User: My target is a DKNYY family protein from Vibrionaceae, possibly just one domain: MNFRAYSFISVGAVLSAVYTCHAYAADSIRPYKTEQQKVVYQRYSNHPAKTLSGAKAEDFELLYKGDFAVGASSGNYYCNAEKLPSGLDTQSARILDNFLVTNVGSFASCKRTVDIDLENFQALNHPFFRNGDTILLVTGEVLKGADGKTFKSAFGQGYDAKHYFYVAKDTVTIPYQKQVKLYDECSGWAAVDNKSYYSGEARGDVDAASFKCLTFNASADKKGFLIAGKRSLKFPSDVNMKALKVLQDNFITDGHYVWFAGISPYFFKGIQAKTAQVKGMTISDGQQRWRCENSQTDDQPMCEKQ

The starting design is a 74-residue minibinder: MADAIISSLFAVAGLILKNFNLGKFKDAKAFLKAVKQNMHLPYVTSVDVDKLEEDEEEYEDVDEVWQLLKELQK

Backbone model:
């Protein structure tokens, strides 16, 4: 899920982009303030204030406020605290996500990056951006070895015609011969040449053929649940993997059994799956009624019979 | 690499709000530990949560995100 709406914003016009409620919350942030005759950048009160070199309080103007801020003073433009190169044309400047693209350079969160061709620049699944034949990461780094023309993405991972990529501090790159399947509904899972991978690491303990992606945190194979990649509750031997599905939220059924797929999954023995109904965090079949909670790390139990 | 961590947290802010009671966390370290343990996010998977306080800027950025999300959850 991404709260940020993508739009092009003219820096010179200071027009608000179409942002979600995330952008509304950012309106309370005052990234620039004047101290005597100077302008300082301080987005968060705990961060050191940084003086804008060459800026004067008397003529300072805020041009953009979002994931980063843009200001102007005395013929200079600033991205956060950093003075932008001279000759910036505000009419042609564009913002997409955390990128500022100008005639004097392109910047990812105010750090210079490679040249961006706006006609071929596209946000993909986080953290990927297509820049023509290359892939940029949200950091402004070029994803080494990735072919932007053939690149397919999911959250945090992708592949091109030759390699699978998982984004971490050091991106994991894995060559493949046959195929890659990215699982969109459960974070971190992929099949690379028909072998299960989690976080770019092979999972020989996971049966790729029966693997099911259930929720962002929960997946399963014929042996049982995998919660955030960790082996968890085992299935009964007669589980119907083909019918395994999300009933609602974290309640899972195979048409015969019902589970809650929280941090510590719960098996509702004796619940009639065919008549079970979920309302909020409660499941009932008319005879049994259970209430569950999404657990914090310390809470037990997750589900209680009513 | 605080910016990348923060970007990943915001990319799933809706899931965080749905899956956690943010007011029950003791501090930003407990928040990030829970996110890392229960969600698999780019960049966040590489964070050594036990040493988070050793990078003051990274800690403060995670703390600000936690506070913002906690306010939105109200």
């Amino acid at each position: 899920m991404n709260f940020r709406a993508y739009s092009f914003i003219s820096v010179g016009a200071v027009l608000s982009a179409v942002y979600t409620c995330h952008a509304y919350a950012a309106d309370s942030i005052r990234p620039y303030k004047t101290e005597q005759q100077k302008v300082v950048y301080q987005r968060y009160s705990n961060h050191p204030a940084k003086t804008l070199s060459g800026a004067k309080a008397e003529d300072f103007e805020l041009l953009y406020k979002g994931d980063f801020a843009v200001g102007a003073s005395s013929g200079n433009y600033y991205c956060n605290a950093e003075k932008l190169p001279s000759g910036l044309d505000t009419q042609s400047a564009r913002i997409l996500d955390n990128f500022l693209v100008t005639n004097v350079g392109s910047f990812a969160s105010c750090k210079r990056t490679v040249d961006i061709d706006l006609e071929n620049f596209q946000a993909l699944n986080h953290p990927f951006f297509r820049n023509g034949d290359t892939i940029l990461l949200v950091t402004g780094e070029v994803l080494k070895g990735a072919d932007g023309k053939t690149f397919k993405s999911a959250f945090g991972q992708g592949y091109d015609a030759k390699h699978y990529f998982y984004v971490a501090k050091d991106t994991v790159t894995i060559p493949y011969q046959k195929q890659v399947k990215l699982y969109d509904e459960c974070s971190g899972w992929a099949a690379v040449d028909n072998k299960s991978y989690y976080s770019g690491e092979a999972r020989g303990d996971v049966d790729a053929a029966s693997f099911k992606c259930l929720t962002f945190n929960a997946s399963a194979d014929k042996k049982g649940f995998l919660i955030a990649g960790k082996r968890s509750l085992k299935f009964p031997s007669d589980v119907n993997m083909k019918a395994l599905k999300v009933l609602q939220d974290n309640f899972i059924t195979d048409g015969h059994y019902v589970w809650f797929a929280g941090i510590s999954p719960y098996f509702f023995k004796g619940i009639q799956a065919k008549t079970a109904q979920v309302k909020g965090m409660t499941i009932s079949d008319g005879q049994q009624r259970w209430r569950c909670e999404n657990s914090q790390t310390d809470d037990q139990p997750m589900c209680e019979k009513q | 690499m605080a910016d990348a961590i923060i970007s990943s947290l915001f990319a799933v802010a809706g899931l965080i709000l749905k899956n956690f009671n943010l007011g029950k966390f003791k501090d930003a370290k407990a928040f990030l530990k829970a996110v890392k343990q229960n969600m698999h996010l780019p960049y966040v998977t590489s964070v050594d949560v036990d040493k988070l306080e050793e990078d003051e800027e990274e800690y403060e950025d995670v703390d600000e995100v936690w506070q913002l999300l906690k306010e939105l959850q109200k």

How does it sit?

Expert: The structures and outcomes here are all model predictions, untested by experiment. The binder's first helix lies against target H22, H126, F155 and F216. In the loop after helix 2, H40 hydrogen-bonds to target Y166, Y198 and S199, while P42 and Y43 rest around target P127. Helix 3 meets target Y44, N46 and H47. Each step is compared with the reference, the best design so far, beginning with this one.

User: After K18T, does binding go down?

Expert: Yes, predicted binding drops sharply, so K18 stays. This helix 1 lysine forms a salt bridge with target D249, which a short, neutral threonine cannot do. That loss may matter in this design, but the variant has no reliable placement to confirm it.

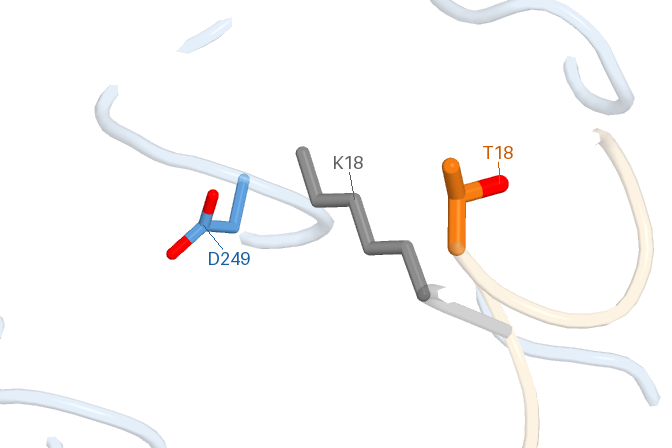
K18T is overlaid on the reference pose near target D249, with the old side chain gray, the new one orange and target residues blue. In every panel, a dashed line is a polar contact in that particular model; the text follows the consensus of the predictions, so the two can differ.

User: Do A13G and N38Y make the binder stick better?

Expert: No, they make predicted binding much worse, and neither is kept. A13 in helix 1 has no steady target contact, while N38 in helix 2 touches target I263 and makes a backbone hydrogen bond to target N217. Glycine could destabilize the helix, or tyrosine could crowd the site, but the variant's position is uncertain and the effects cannot be separated.

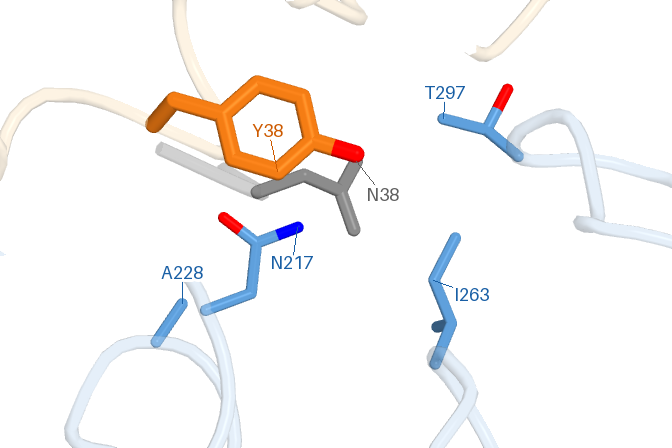
N38Y is overlaid on the reference pose beside target N217, A228, I263 and T297.

User: With F10M, is binding tightened or loosened?

Expert: Greatly loosened, by the look of the prediction, so F10 stays. Its ring extends from helix 1 onto target H22, and with flexible methionine there, no clear binding arrangement emerges. This particular design may depend on that ring contact, though it hardly explains so large a drop.

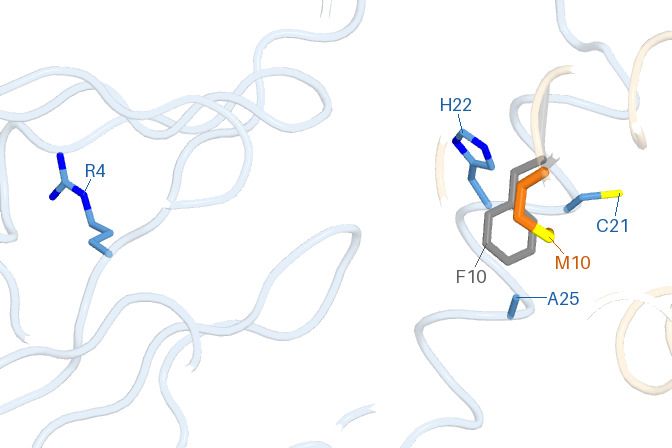
F10M is shown with target R4, C21, H22 and A25.

User: Does binding fall after P42L?

Expert: Yes, it is predicted to fall steeply, and the change is dropped. The binder's P42 nestles against target P127, F155 and G156, whereas the leucine variant cannot be placed with confidence. Proline is compact and restricts the backbone, so it probably both fits this spot and shapes the loop.

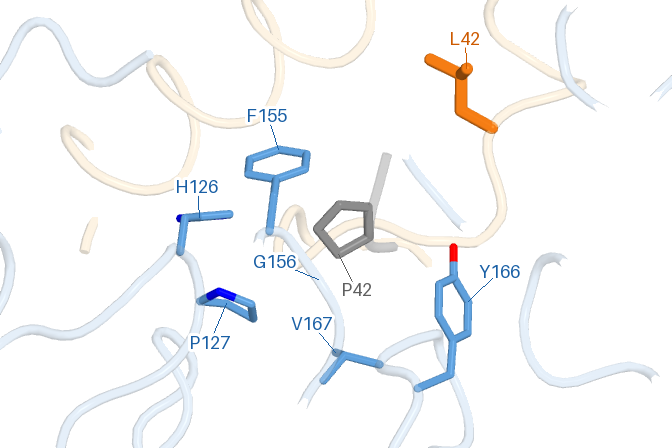
P42L is overlaid on the reference pose among target P127, F155 and G156.

User: Do H40Y and E60N improve the grip?

Expert: Yes, they greatly improve predicted binding, and both enter the reference. In the binder's loop, Y40 trades histidine's hydrogen bonds to target Y166, Y198 and S199 for bonds to the backbone of target G156 and V167, still leaning on Y166. In helix 3, E60 simply rests against target N46, while N60 adds hydrogen bonds involving both backbones. Tyrosine's longer reach or the shorter, neutral amide could be responsible, or both.

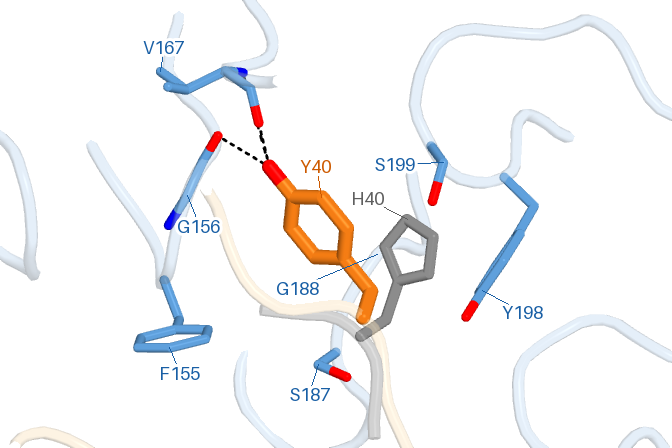
H40Y is shown with target G156, V167, S187, Y198 and S199.

User: Does I6R tighten or loosen binding?

Expert: Seemingly neither in the prediction, so the reference keeps I6. This helix 1 isoleucine touches target Y44. Arginine instead hydrogen-bonds to the backbone of target D67, but brings its positive charge close to target R43. The gain and the costs may cancel.

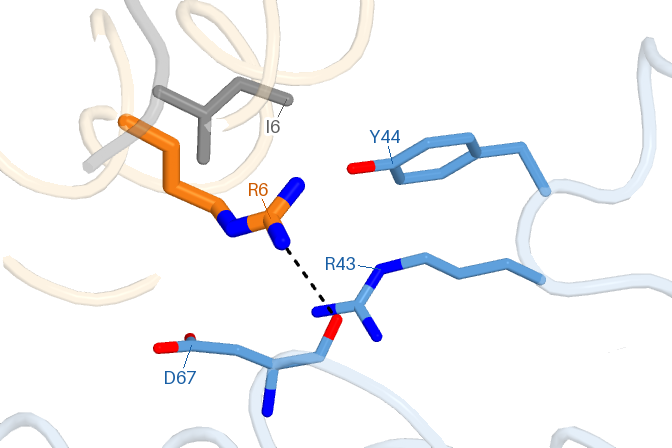
I6R is shown with target R43, Y44 and D67.

User: After N38K and Y43G, does binding weaken?

Expert: Yes, modelled binding weakens greatly, and both are discarded. In the reference, binder N38 hydrogen-bonds to target N217, and the loop's Y43 covers target P127, V138, T139 and V167. The variant finds no dependable fit. Glycine removes that broad ring and frees the backbone, a plausible cause, though lysine may contribute.

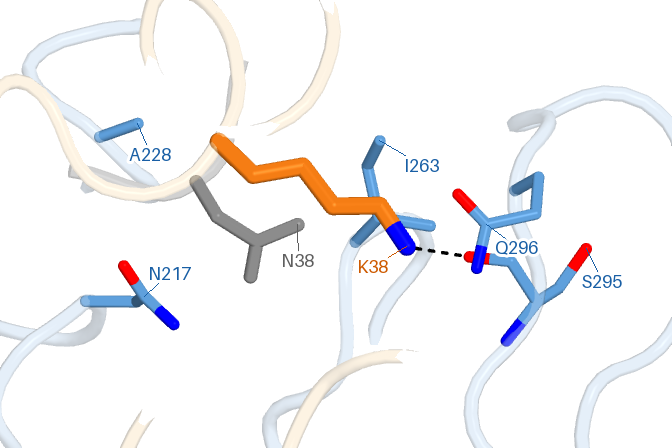
N38K is shown with target N217, A228, I263 and Q296.

User: Do Y43E and L68Y help the binder hold on?

Expert: No, expected binding is far worse, so the reference stands. Glutamate puts a charge where the binder's Y43 meets a largely nonpolar patch, and tyrosine adds bulk where L68 of helix 3 touches target A25. Either could hurt, and the variant's contacts are too uncertain to say which.

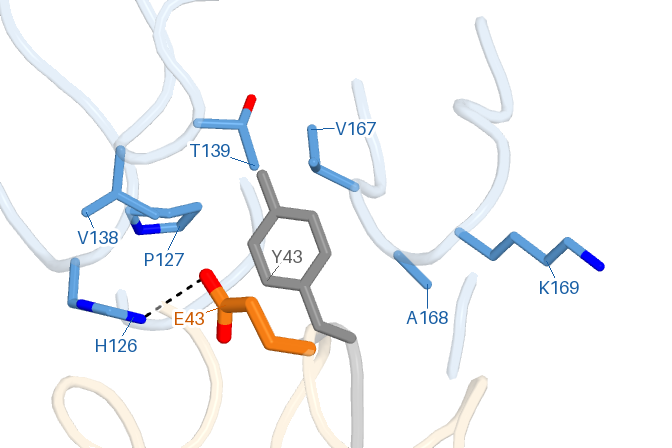
Y43E is shown with target P127, V138, T139 and V167.

User: With V12Q and Y40S, is binding tighter or looser?

Expert: Tighter, going by the prediction, and both are carried forward. In helix 1, Q12 keeps valine's contact with target F155 but not with F216. In the loop, S40 gives up tyrosine's bonds to target G156 and V167, hydrogen-bonds to target Y166 and S199, and touches Y198. A small hydroxyl seems to suit that polar cluster, although neither change can be credited alone. Binder A11 and N19 also gain contacts with target F155 and F216, respectively.

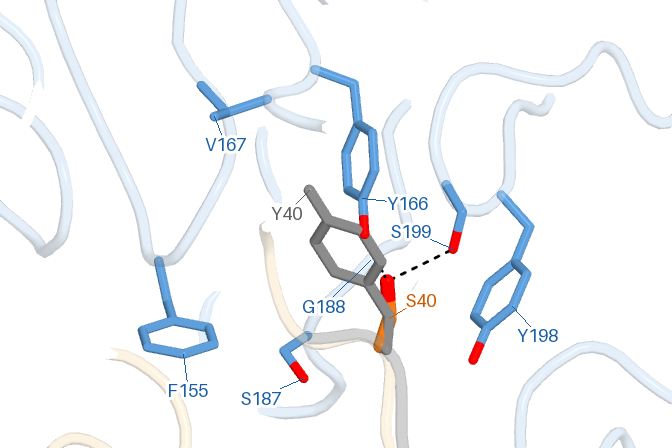
Y40S is shown with target Y166, S187, Y198 and S199.

User: Does binding decline with I6F and N21Q?

Expert: Yes, computed binding declines sharply, and neither is retained. Neither I6 in helix 1 nor N21 in the following loop contacts the target steadily in this reference, and the variant has no trustworthy placement. The contacts do not explain this result.

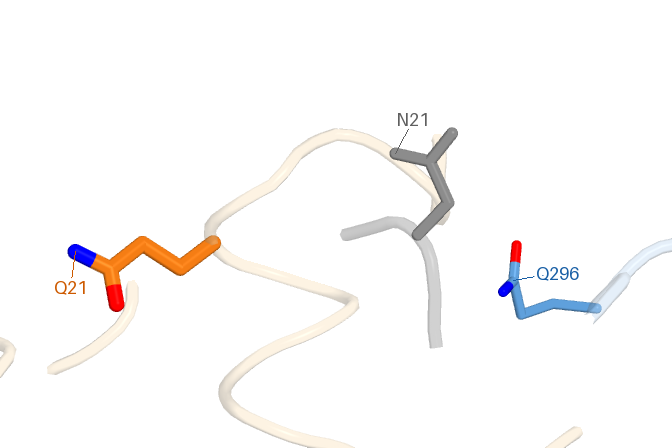
N21Q is overlaid on the reference pose near target Q296.

User: Does D61A make the binder stick better?

Expert: Yes, it improves predicted binding and joins the reference. D61 in helix 3 hydrogen-bonds to target H47, which alanine only grazes. Alanine favors helices and removes a charge that may be costly to shield from water, perhaps outweighing the lost bond. Elsewhere, binder N38 gains contact with target F216, and binder K18 loses its salt bridge to target D249, so that bridge appears dispensable here.

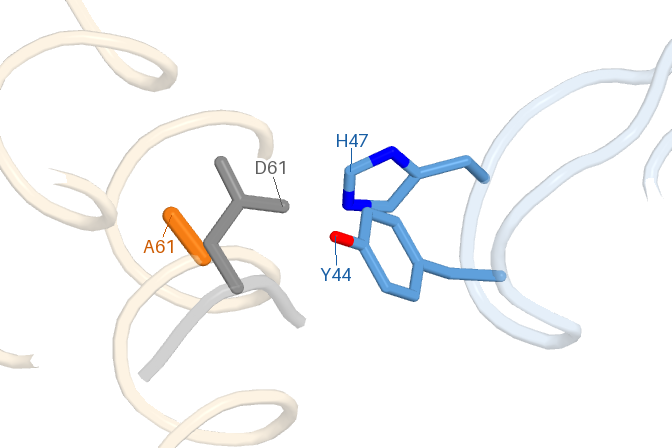
D61A is shown with target Y44 and H47.

User: Do N38Q and L72K tighten or loosen the hold?

Expert: Apparently neither, as modelled, so they are left out. The longer Q38 preserves asparagine's hydrogen bond to target N217 and contact with F216, and also reaches target I263. Near the end of helix 3, L72 only brushes target C21 and Y24, while lysine lies against Y24. The added contacts bring no clear net benefit.

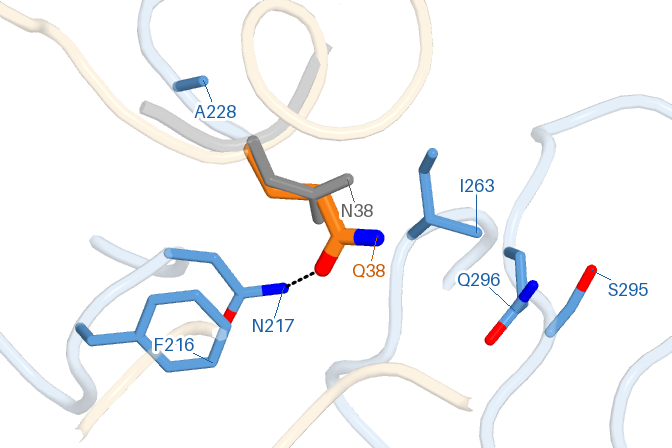
N38Q is shown with target F216, N217 and I263.

User: After D3L and P42R, does binding go down?

Expert: Yes, it goes far down in the prediction, and the reference is unchanged. D3 in helix 1 scarcely reaches target S109, but binder P42 fits against target P127, F155, G156 and V167. No convincing complex emerges for the variant. Long, charged arginine seems the likelier cause, given the P42L result, though D3L is not tested alone.

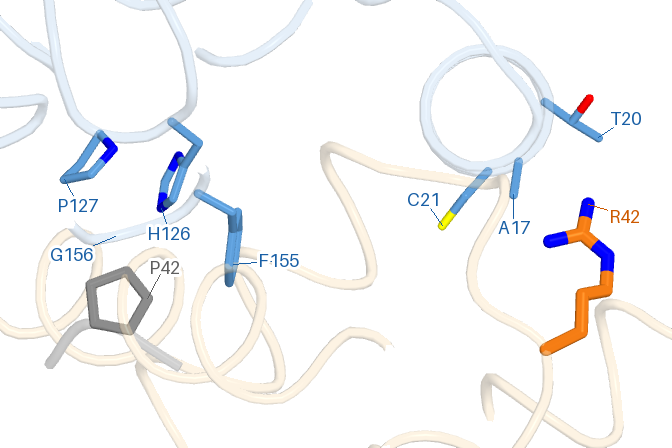
P42R is overlaid on the reference pose near target H126, P127, F155 and G156.

User: Do F10M and N38Q together strengthen binding?

Expert: No, predicted binding stays roughly where it is, and neither is adopted. Binder M10 touches target C21 in place of H22, while Q38 keeps the bond to target N217 and shifts its packing from target F216 to I263. F10M is very costly in the starting design, so its effect seems to depend on the surrounding sequence. The retained changes, or Q38, may compensate.

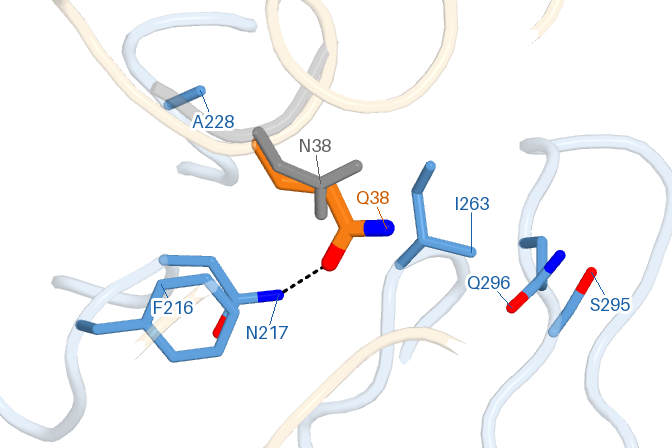
N38Q is shown beside target F216, N217, I263 and Q296.

User: With N19H and L72Y, is binding tightened or loosened?

Expert: Neither, judging by the prediction, so the reference holds. H19 in helix 1 rests on target F216 just as asparagine does, and Y72 in helix 3 settles against target Y24, which leucine only skims. Both sites appear to accept rings without much reward.

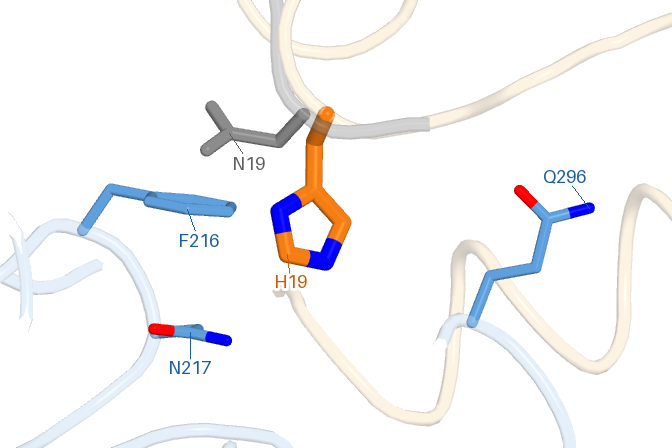
N19H is shown with target F216, N217 and Q296.

User: Which design is best overall?

Expert: The reference reached with D61A, which is predicted to bind far better than the starting design. Relative to that start, it carries V12Q, H40S, E60N and D61A.

Its sequence is: MADAIISSLFAQAGLILKNFNLGKFKDAKAFLKAVKQNMSLPYVTSVDVDKLEEDEEEYNAVDEVWQLLKELQK

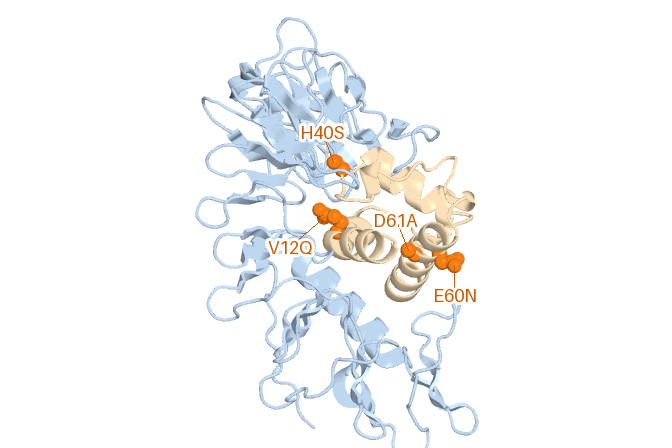
The final complex shows the target in pale blue and the binder in pale orange, with side chains that differ from the start as orange spheres.

User: What does this target want from a binder?

Expert: The predictions favor a closely fitting loop at binder positions 40 to 43. Position 40 suits a hydrogen-bonding side chain, with serine meeting target Y166 and S199 in the best design. Proline is favored at 42, against target P127, F155 and G156, and tyrosine at 43, across target V138, T139 and V167. Every variant replacing either of those two fares far worse, though only P42L isolates the effect.

Around that loop, they favor helix 1 covering target F155 with A11 and Q12, and target F216 with L15 and N19. An amide at binder position 38 suits target N217. On helix 3, neutral N60 and small A61 are preferred beside target N46 and H47, with the evidence clearest for alanine.

They argue against glycine or a charge in place of the loop's proline and tyrosine, and suggest caution with binder F10 and K18, whose importance may depend on context. Extra contact between binder position 72 and target Y24 brings no evident gain in predicted binding.